# Side-chain replacements in an antibody Fv against a Microbacterium Ig-like domain-containing protein

The target is an Ig-like domain-containing protein from Microbacterium.

Target sequence: MLHSIDISQPPPPTAYCVPWVVTRGDRTHPVVMNAGKEAVDFVKVLRSDAQDGRLVDLWGQVLPTETIELCLCDSNVDDVVITIAWFRQRDGLEYVWRFVV

Starting Fv: VH: QVQLVQSGAEVKKPGASVKVSCKASGYTFTDNDINWVRQATGQGLEWMGWMDPYNGNTGYAQKFQGRVTMTRNTSISTAYMELSSLRSEDTAVYYCAREKPPTPELDNFQLDVWGQGTTVTVSS VL: QSVLTQPPSVSAAPGQKVTISCSGSSSLKLFPDVYWYQQLPGTAPKLLIYSNNKRASGIPDRFSGSKSGTSATLGITGLQTGDEADYYCGTLDFSSGTELVFGGGTKLTVL

Backbone model:
Amino acid sequence: MLHSIDISQPPPPTAYCVPWVVTRGDRTHPVVMNAGKEAVDFVKVLRSDAQDGRLVDLWGQVLPTETIELCLCDSNVDDVVITIAWFRQRDGLEYVWRFVV
Amino acid sequence: QVQLVQSGAEVKKPGASVKVSCKASGYTFTDNDINWVRQATGQGLEWMGWMDPYNGNTGYAQKFQGRVTMTRNTSISTAYMELSSLRSEDTAVYYCAREKPPTPELDNFQLDVWGQGTTVTVSS
Amino acid sequence: QSVLTQPPSVSAAPGQKVTISCSGSSSLKLFPDVYWYQQLPGTAPKLLIYSNNKRASGIPDRFSGSKSGTSATLGITGLQTGDEADYYCGTLDFSSGTELVFGGGTKLTVL
Repeated sequence: MLHSIDISQPPPPTAYCVPWVVTRGDRTHPVVMNAGKEAVDFVKVLRSDAQDGRLVDLWGQVLPTETIELCLCDSNVDDVVITIAWFRQRDGLEYVWRFVV
Repeated sequence: QVQLVQSGAEVKKPGASVKVSCKASGYTFTDNDINWVRQATGQGLEWMGWMDPYNGNTGYAQKFQGRVTMTRNTSISTAYMELSSLRSEDTAVYYCAREKPPTPELDNFQLDVWGQGTTVTVSS
Repeated sequence: QSVLTQPPSVSAAPGQKVTISCSGSSSLKLFPDVYWYQQLPGTAPKLLIYSNNKRASGIPDRFSGSKSGTSATLGITGLQTGDEADYYCGTLDFSSGTELVFGGGTKLTVL
């Protein structure tokens, strides 16, 4: 299992800002928004915590300003790492971003 | 040196259309989005939209949706903004502006290089 | 109404300090990063500050920015007559797609 928490990976190959904005609120229901200019494709979300290990959600295409709420109610939020993977239409490349709540 | 040079002043009647050009030099034209911003005399800045020269994709401000078209010709490194159904309140200086090259940590819409502006006057 | 509110004008003497405020409307659900632009008379705007507090290339350190809550501030110290300009804050508005919005502008007069 690739656990891509390595922030030192090269930035996207050209002119690209990671589009995700996370609103953490009560920490158990973070809301993720595509704050970028473009739709992103084949969005996959991996959760890792002490109980579940590896869990994959498939969000498909996420449009600008579209929000998706995660439910971390069954997790210790101090132990969970969220990984989002997606494809950018412009270059066909896969991007990975990780956050904690 | 990075430069954006715009077409000359235009005088139009209400109901007409205007197409302003913006020629880029000093960088790879398809690497950076081009934004259009206008400013009526004595007024503030008003964002109109963005255009990605690589693929022609656009996003328009809601206010201008249906009246604005932003295009490009990559072979001559030129962006265009066309505004239709002109009204007197469209009288303004129209600017093209290049977005700063973003990084994973830097936001979009940071406009680091601006054209000199194109005055469009709409009068009956 | 304006998403971002700025005072219409501020003034101070050469060598003094001035601040220009930029307040986000309650209608903004998020108040993301703020940008500041300077527009000298008869010229195109010029980027001063990005990411709330980072100076653009070539901008002297007497220009500074900050953001707290729903308010952002541009600070200018050591005022010079050449600083007389209009100053605009900008941010992103996500209400109807991702749009750049500007404040109404603040005219700085150096007396």

All structures and outcomes described here are computed predictions, and none has been tested experimentally.

## The VH loops and VL position 94

Step 1 makes the replacement VH T30→W in CDR-H1 (numbering is sequential along each chain). The threonine's backbone forms a hydrogen bond with target R90. The variant's predicted affinity stays about level with that of the starting Fv, which remains the working design. The tryptophan rests against target H3 instead, perhaps an even exchange for the lost bond.

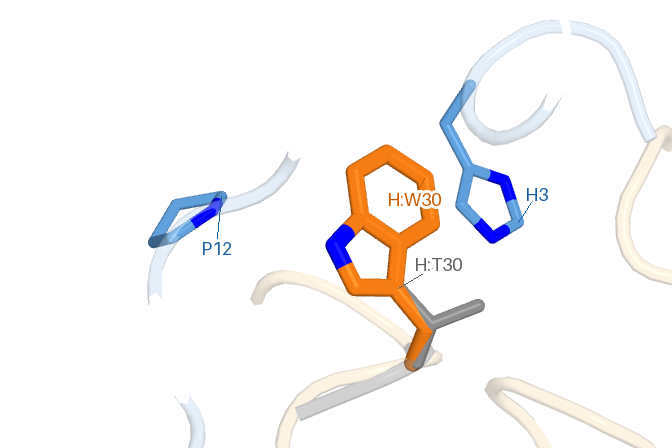
VH T30→W near target H3 and P12, with the earlier binder overlaid on the new pose (old side chain gray, new one orange, target residues blue). Here and below, any dashes link polar atoms that lie close in one sampled model; the text goes by what most predictions agree on, which may be fewer bonds.

Step 2 introduces VH N108→L in CDR-H3, where the asparagine lies against target K37. Following this replacement, the complex shows improved predicted binding, and the variant becomes the working design. Leucine contacts target C17 and G36 as well as K37, while VH L106 gains contact with target A35 and VL L30 with target V21. A nonpolar side chain probably suits this surface, including the lysine's hydrocarbon stem, better than an amide does.

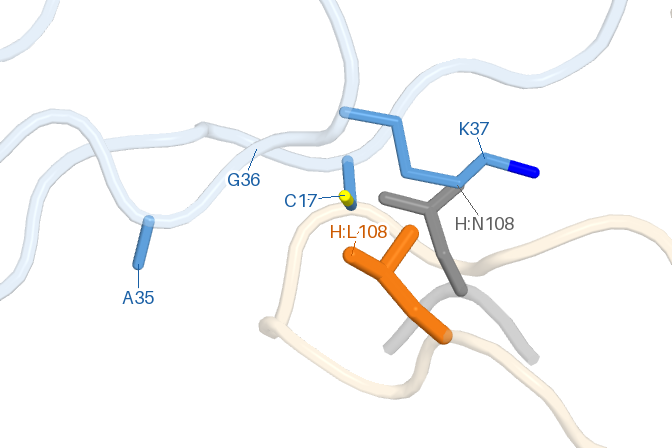
VH N108→L with target C17, A35, G36 and K37.

Step 3 combines VH N55→D with VL F94→R. The asparagine grazes target R90, and the phenylalanine covers target M33, A35 and T65. The pair is predicted to render the binder far less potent and is dropped. No reliable bound arrangement emerges. Placing a charge on a largely nonpolar patch is a plausible cause, although neither replacement is tested alone.

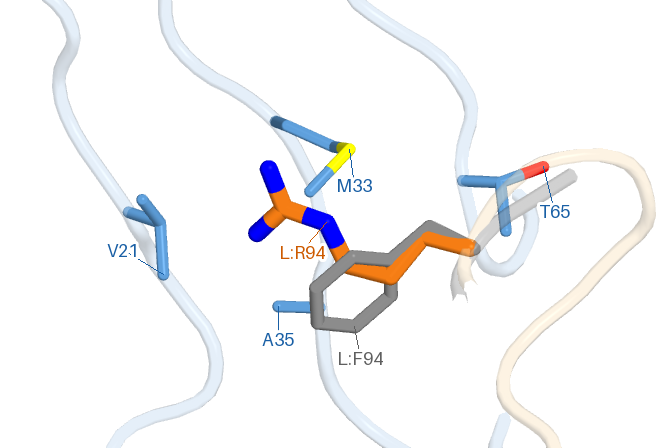
VL F94→R overlaid on the earlier design's pose, with target V21, M33, A35 and T65.

Step 4 applies VH W50→Q/L106→M/L108→V/F109→D. Both original aromatic rings lie against target K37, while VH L106 touches target A35 and VH L108 spans target C17, G36 and K37. With these replacements, the complex is expected to be much less stable, so none is kept. The binder's placement becomes uncertain, possibly because much of the nonpolar enclosure around the lysine is removed at once.

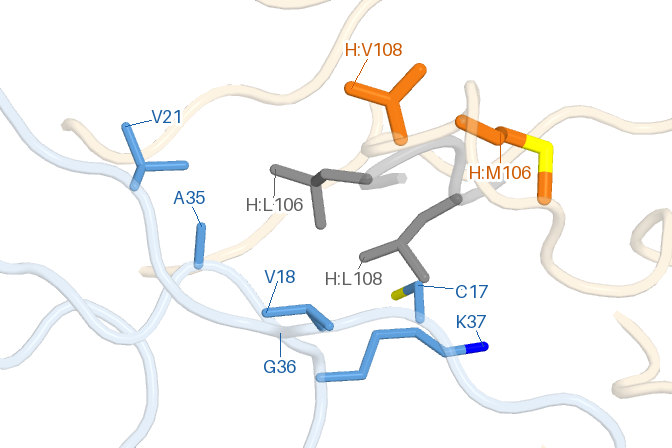
VH L106→M/L108→V overlaid on the earlier design's pose, with target C17, V18, V21, A35, G36 and K37.

Step 5 tests VH E99→Q, at a CDR-H3 glutamate that forms a salt bridge with target K37. The variant's computed affinity sinks far below that of the working design, and glutamate is retained. No dependable pose is found. Glutamine has nearly the same size but no charge, which suggests that the enclosed lysine needs a negative partner here.

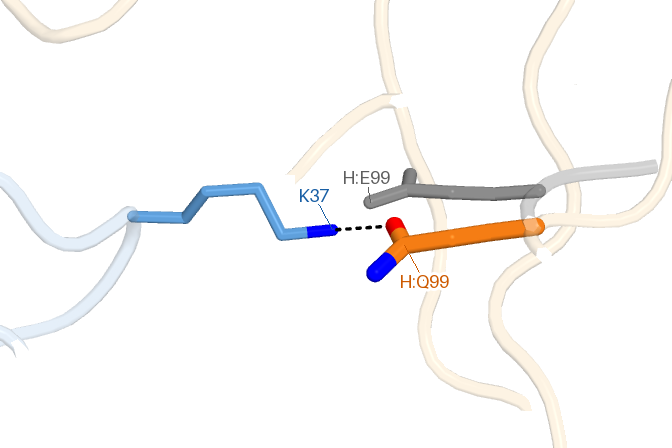
VH E99→Q beside target K37.

## CDR-L3 and the neighboring VH loops

Step 6 makes VL T98→V in CDR-L3. The threonine sits against target G36 and hydrogen-bonds to its backbone. Following the replacement, the modelled complex shows essentially unchanged binding, and the working design stands. Valine only brushes target A35, G36, K37, P64 and T65, and contacts elsewhere with target Y16, V21 and A35 lapse. Since valine resembles threonine in shape, the hydroxyl appears dispensable.

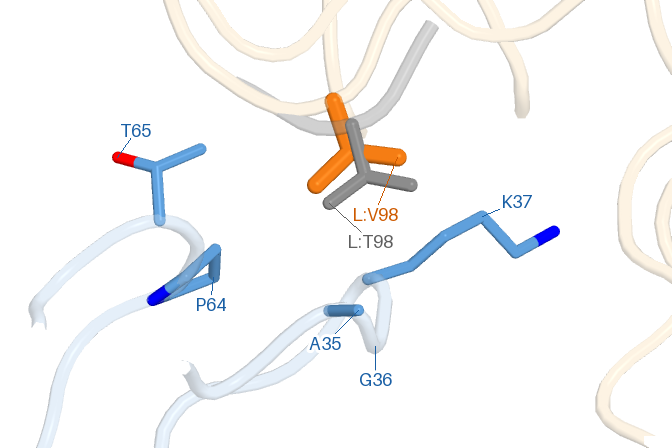
VL T98→V with target A35, G36, K37, P64 and T65.

Step 7 joins VH D52→G/T103→F/F109→D to VL T98→Y. VH D52 pairs with target R90 near the like-charged E38, VH T103 skims target Y16 and C17, VH F109 flanks target K37, and VL T98 bonds to target G36. The set is predicted to render the binder much less potent and is discarded. Without a trustworthy pose the cause is unresolved, although VH F109→D is shared with step 4.

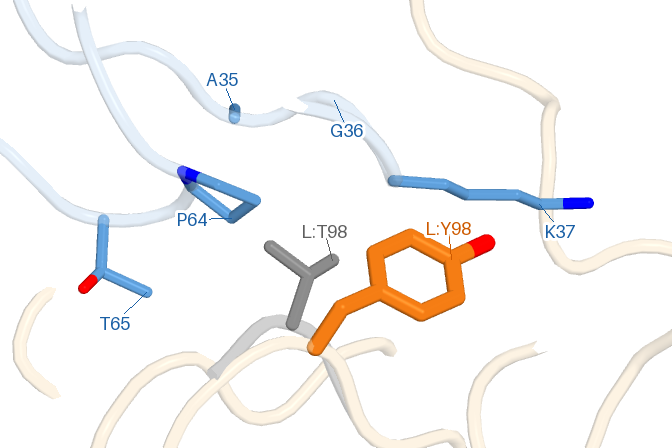
VL T98→Y with target A35, G36, K37, P64 and T65.

Step 8 tries VL T98→S, again at the threonine bonded to target G36. If the binder acquires serine here, the complex is expected to be less stable, so threonine stays. Serine hydrogen-bonds to the backbone of target A35 and G36 but no longer packs against G36, and VH P102 loses target Y16. Taken with step 6, this suggests that a compact, branched shape matters more here than hydrogen bonding.

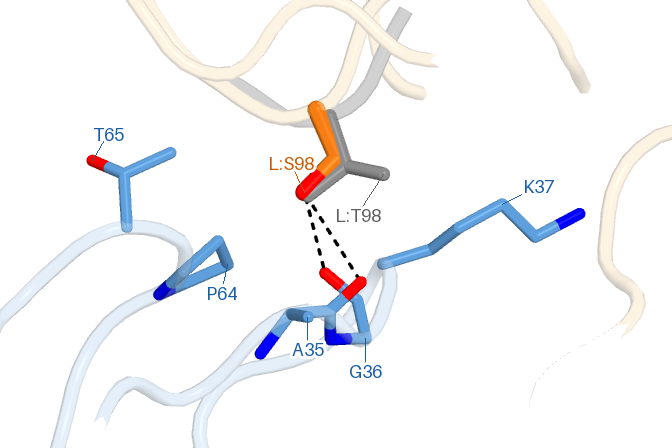
VL T98→S with target A35, G36, K37, P64 and T65.

Step 9 combines VH P104→V with VL L92→T/F94→Y/T98→V. VH P104 shares a backbone hydrogen bond with target V18, and VL L92 has no lasting target contact. VL F94 covers target M33, A35 and T65, and VL T98 engages target G36. The variant's predicted affinity rises above that of the working design, and all four replacements are carried forward.

The tyrosine stays on target M33 and A35 and adds a hydrogen bond to the A35 backbone. Both valines touch the target only lightly, and VL T92 makes no steady contact. In CDR-H3, VH L106 gains target C17 and P19, while VH P102 loses target A15 and Y16 and VH L108 loses target C17. The new bond and the repacked loop may both help, but their contributions cannot be separated.

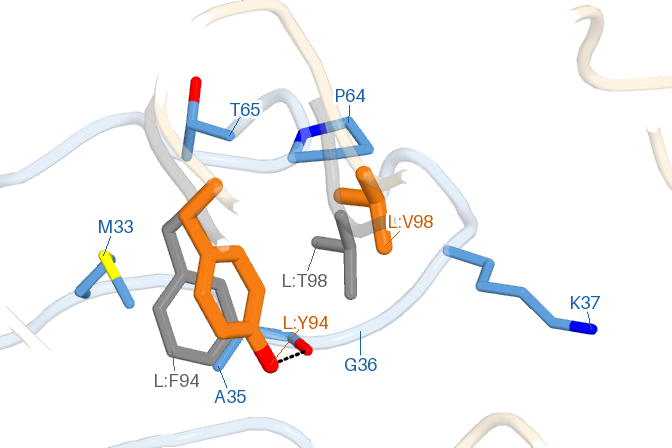
VL F94→Y/T98→V with target M33, A35, G36, K37, P64 and T65.

Step 10 applies VH D52→T/E99→K/T103→D with VL Y94→F. The two original acids pair with target R90 and K37, respectively. VH T103 grazes target A15 and C17, and VL Y94 holds target M33 and A35. Following these replacements, the complex shows severely impaired predicted binding, and they are set aside. The pose is unreliable, but step 5 makes the charge reversal facing target K37 a likely contributor.

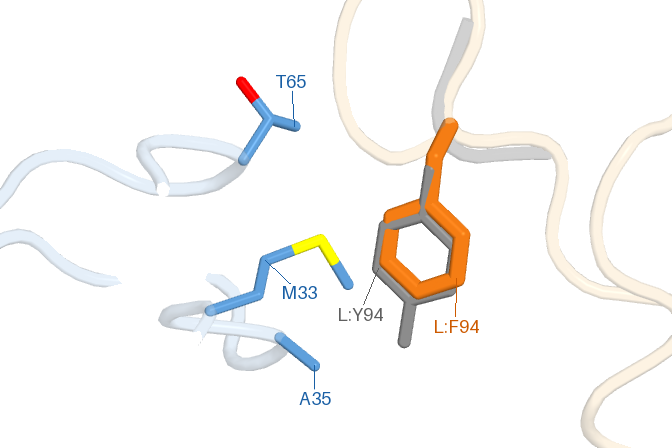
VL Y94→F overlaid on the earlier design's pose, with target M33, A35 and T65.

## CDR-H2 and its flanking loops

Step 11 introduces VH N55→W/L106→F. The asparagine lies at the edge of target R90, and the leucine contacts target C17, P19 and A35. The pair is predicted to render the binder far less potent and is not retained.

The pose shifts, placing the tryptophan against target R90 and D91 and the phenylalanine against target V21. Target R90 gains contacts with VH D33, W50 and D52 but loses VH T30 and Y54. One or both larger rings may be too bulky for the previous arrangement.

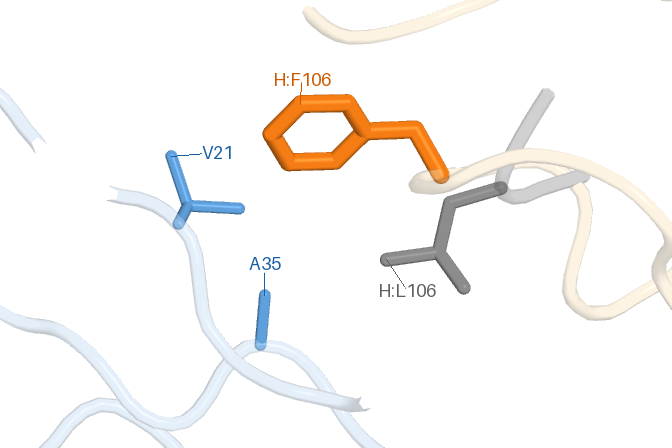
VH L106→F with target V21 and A35, the earlier binder overlaid on the new pose.

Step 12 tests VH T30→Y, where the backbone bonds to target R90. With tyrosine in place, the complex is expected to be about as stable as before, and the working design is unchanged. The backbone bond persists. As in step 1, the identity of this side chain seems to matter little.

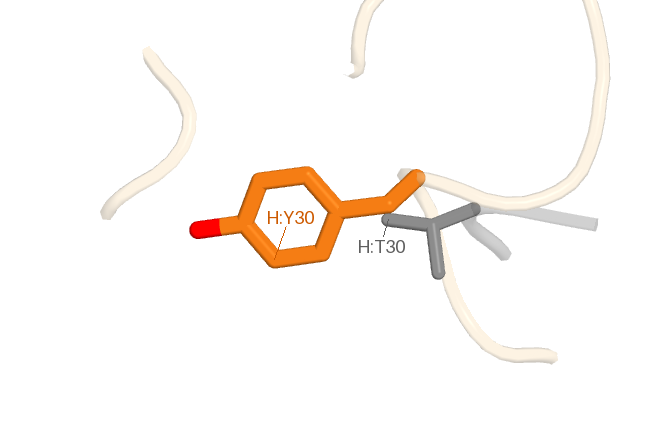
VH T30→Y, with no target residue near enough to be drawn.

Step 13 applies VH W50→D/D52→S/Y54→D/P102→T. The tryptophan lies against target K37, the aspartate and tyrosine engage target R90, and the proline rests on target C17. The variant's modelled affinity falls far below that of the working design, which is kept.

New salt bridges nevertheless link VH D50 to target K37, and VH D54 and D33 to target R90, while VL V98 gains contact with target K37. VH S52 and T102 make only glancing contacts, and the VH T30 bond is lost. Charge pairs pay a price for shedding water and may not compensate for the ring packing given up.

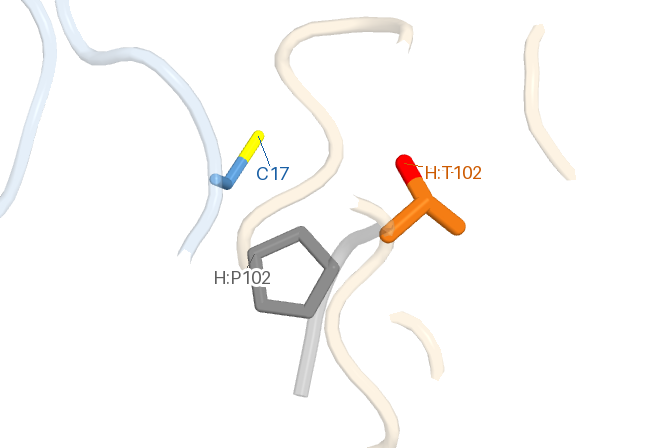
VH P102→T beside target C17.

Step 14 makes VH W50→Q/N55→E, changing the ring against target K37 and the asparagine near target R90. Following this pair, the complex shows greatly impaired computed binding, and neither replacement is adopted. Glutamine both touches and hydrogen-bonds to target K37, while glutamate only skims target Q89 and R90. VH L108 gains a backbone bond to target K37 but loses target G36. The broad indole may be hard to replace with polar contacts, though the glutamate could also contribute.

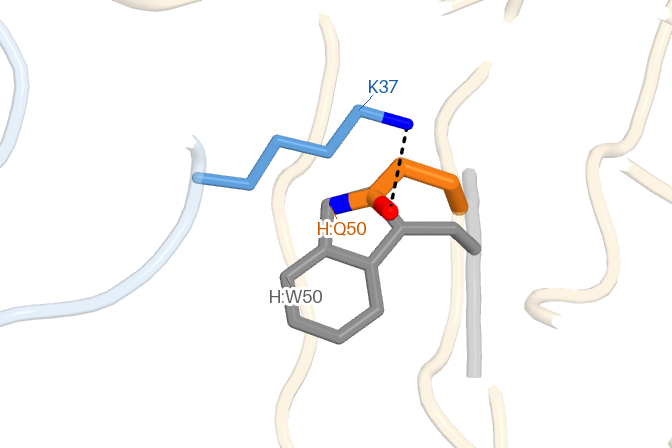
VH W50→Q beside target K37.

## CDR-L1 and the VH contacts with target K37 and R90

Step 15 introduces VL L30→G/P32→I in CDR-L1. The leucine now lies against target M33, and the proline has no persistent target contact. The pair is predicted to render the binder more potent and enters the working design. Glycine gives up the leucine's contact, while isoleucine reaches target V21. This nonpolar contact, perhaps helped by a more flexible loop, could account for the gain.

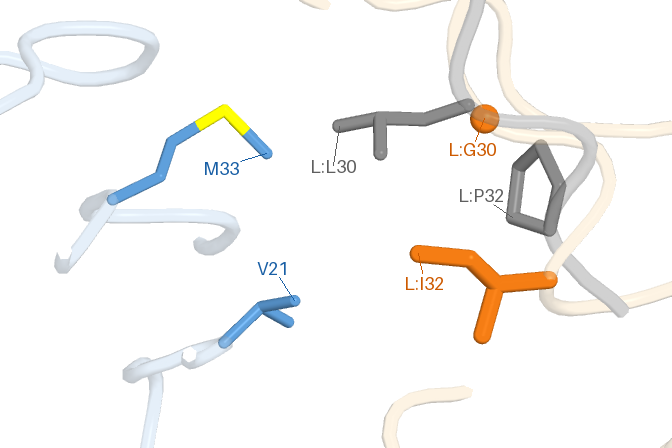
VL L30→G/P32→I with target V21 and M33.

Step 16 applies VH W50→L/Y54→G/E99→D/V104→L. The tryptophan and glutamate engage target K37, the tyrosine lies against target R90, and the valine brushes target C17. If the binder takes on this set, the complex is expected to be far less stable, so it is left out. No reliable pose results. A shorter acid and a smaller nonpolar surface may serve the lysine poorly, but no single cause is isolated.

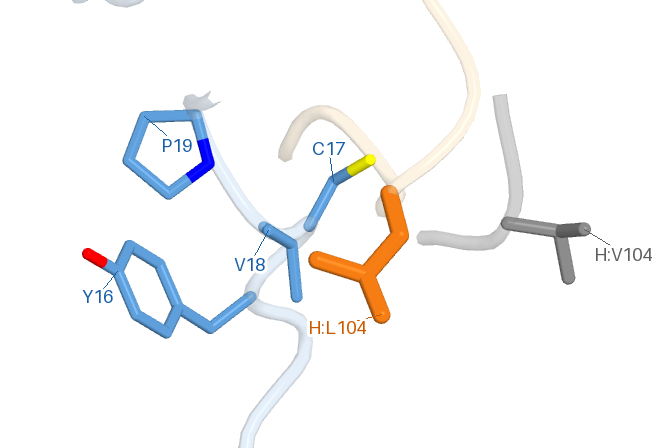
VH V104→L overlaid on the earlier design's pose, with target Y16, C17, V18 and P19.

Step 17 tests VH D52→Y, at the CDR-H2 aspartate that forms a salt bridge with target R90. The variant's predicted affinity rises above that of the working design, and the replacement is kept.

Tyrosine lies against target R90, which now pairs with VH D33. Target E38 gains packing from VH W50 and a hydrogen bond from VH N57. VH T30 and Y54 lose target R90, and VH L106 loses target A35. The aspartate sits near target E38 in earlier designs, so removing its charge may let CDR-H2 approach that glutamate while the arginine still has an acidic partner.

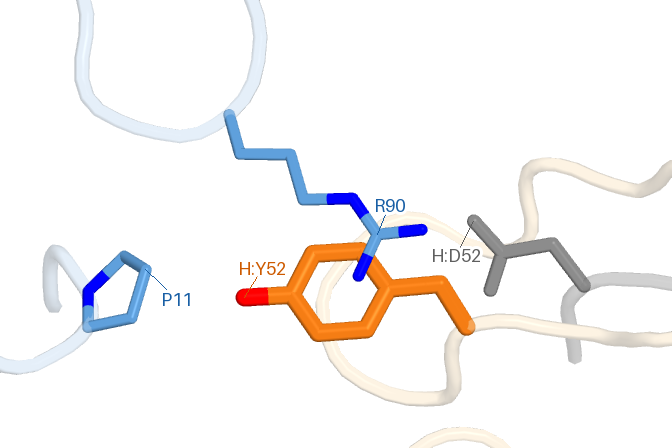
VH D52→Y with target P11 and R90.

## The assembled interface

The best design of the series carries VH D52→Y/P104→V/N108→L and VL L30→G/P32→I/L92→T/F94→Y/T98→V. It is predicted to bind far better than the starting Fv, and its interface is modelled with confidence.

Final Fv: VH: QVQLVQSGAEVKKPGASVKVSCKASGYTFTDNDINWVRQATGQGLEWMGWMYPYNGNTGYAQKFQGRVTMTRNTSISTAYMELSSLRSEDTAVYYCAREKPPTVELDLFQLDVWGQGTTVTVSS VL: QSVLTQPPSVSAAPGQKVTISCSGSSSLKGFIDVYWYQQLPGTAPKLLIYSNNKRASGIPDRFSGSKSGTSATLGITGLQTGDEADYYCGTTDYSSGVELVFGGGTKLTVL

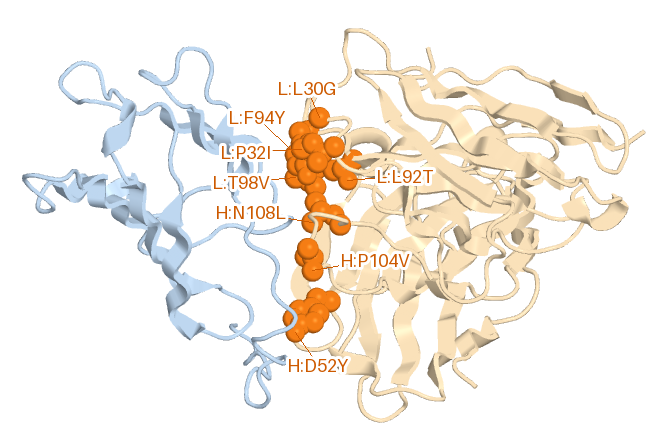
The whole final complex, with the target pale blue, the binder pale orange and side chains that differ from the start as orange spheres.

The predictions favor a binder that surrounds target K37 with both negative charge and nonpolar surface. VH D33 and E99 supply the acids, and VH W50, L108 and F109 supply the walls. Single replacements support glutamate at VH 99 and leucine at VH 108, whereas the evidence for the two rings comes from combined changes. Near target R90 and E38, tyrosine is favored over aspartate at VH 52, with VH D33 pairing with the arginine and VH N57 bonding to the glutamate.

Around this center, the favored contacts are mostly nonpolar. VH P102, T103 and L106 cover target A15, C17 and P19, and VL I32 meets target V21. VL Y94 covers target M33, A35 and T65 while bonding to the A35 backbone. VL 98 suits a small branched residue, and VH 30 tolerates large rings without benefit.

The predictions disfavor neutralizing VH E99 and trimming VL 98 to serine. Less directly, they argue against removing the rings at VH 50 or 109, placing a charge at VL 94, or enlarging VH 55 and 106 together. Extra hydrogen bonds or salt bridges are not by themselves a sign of better predicted binding, particularly when close packing is lost in exchange.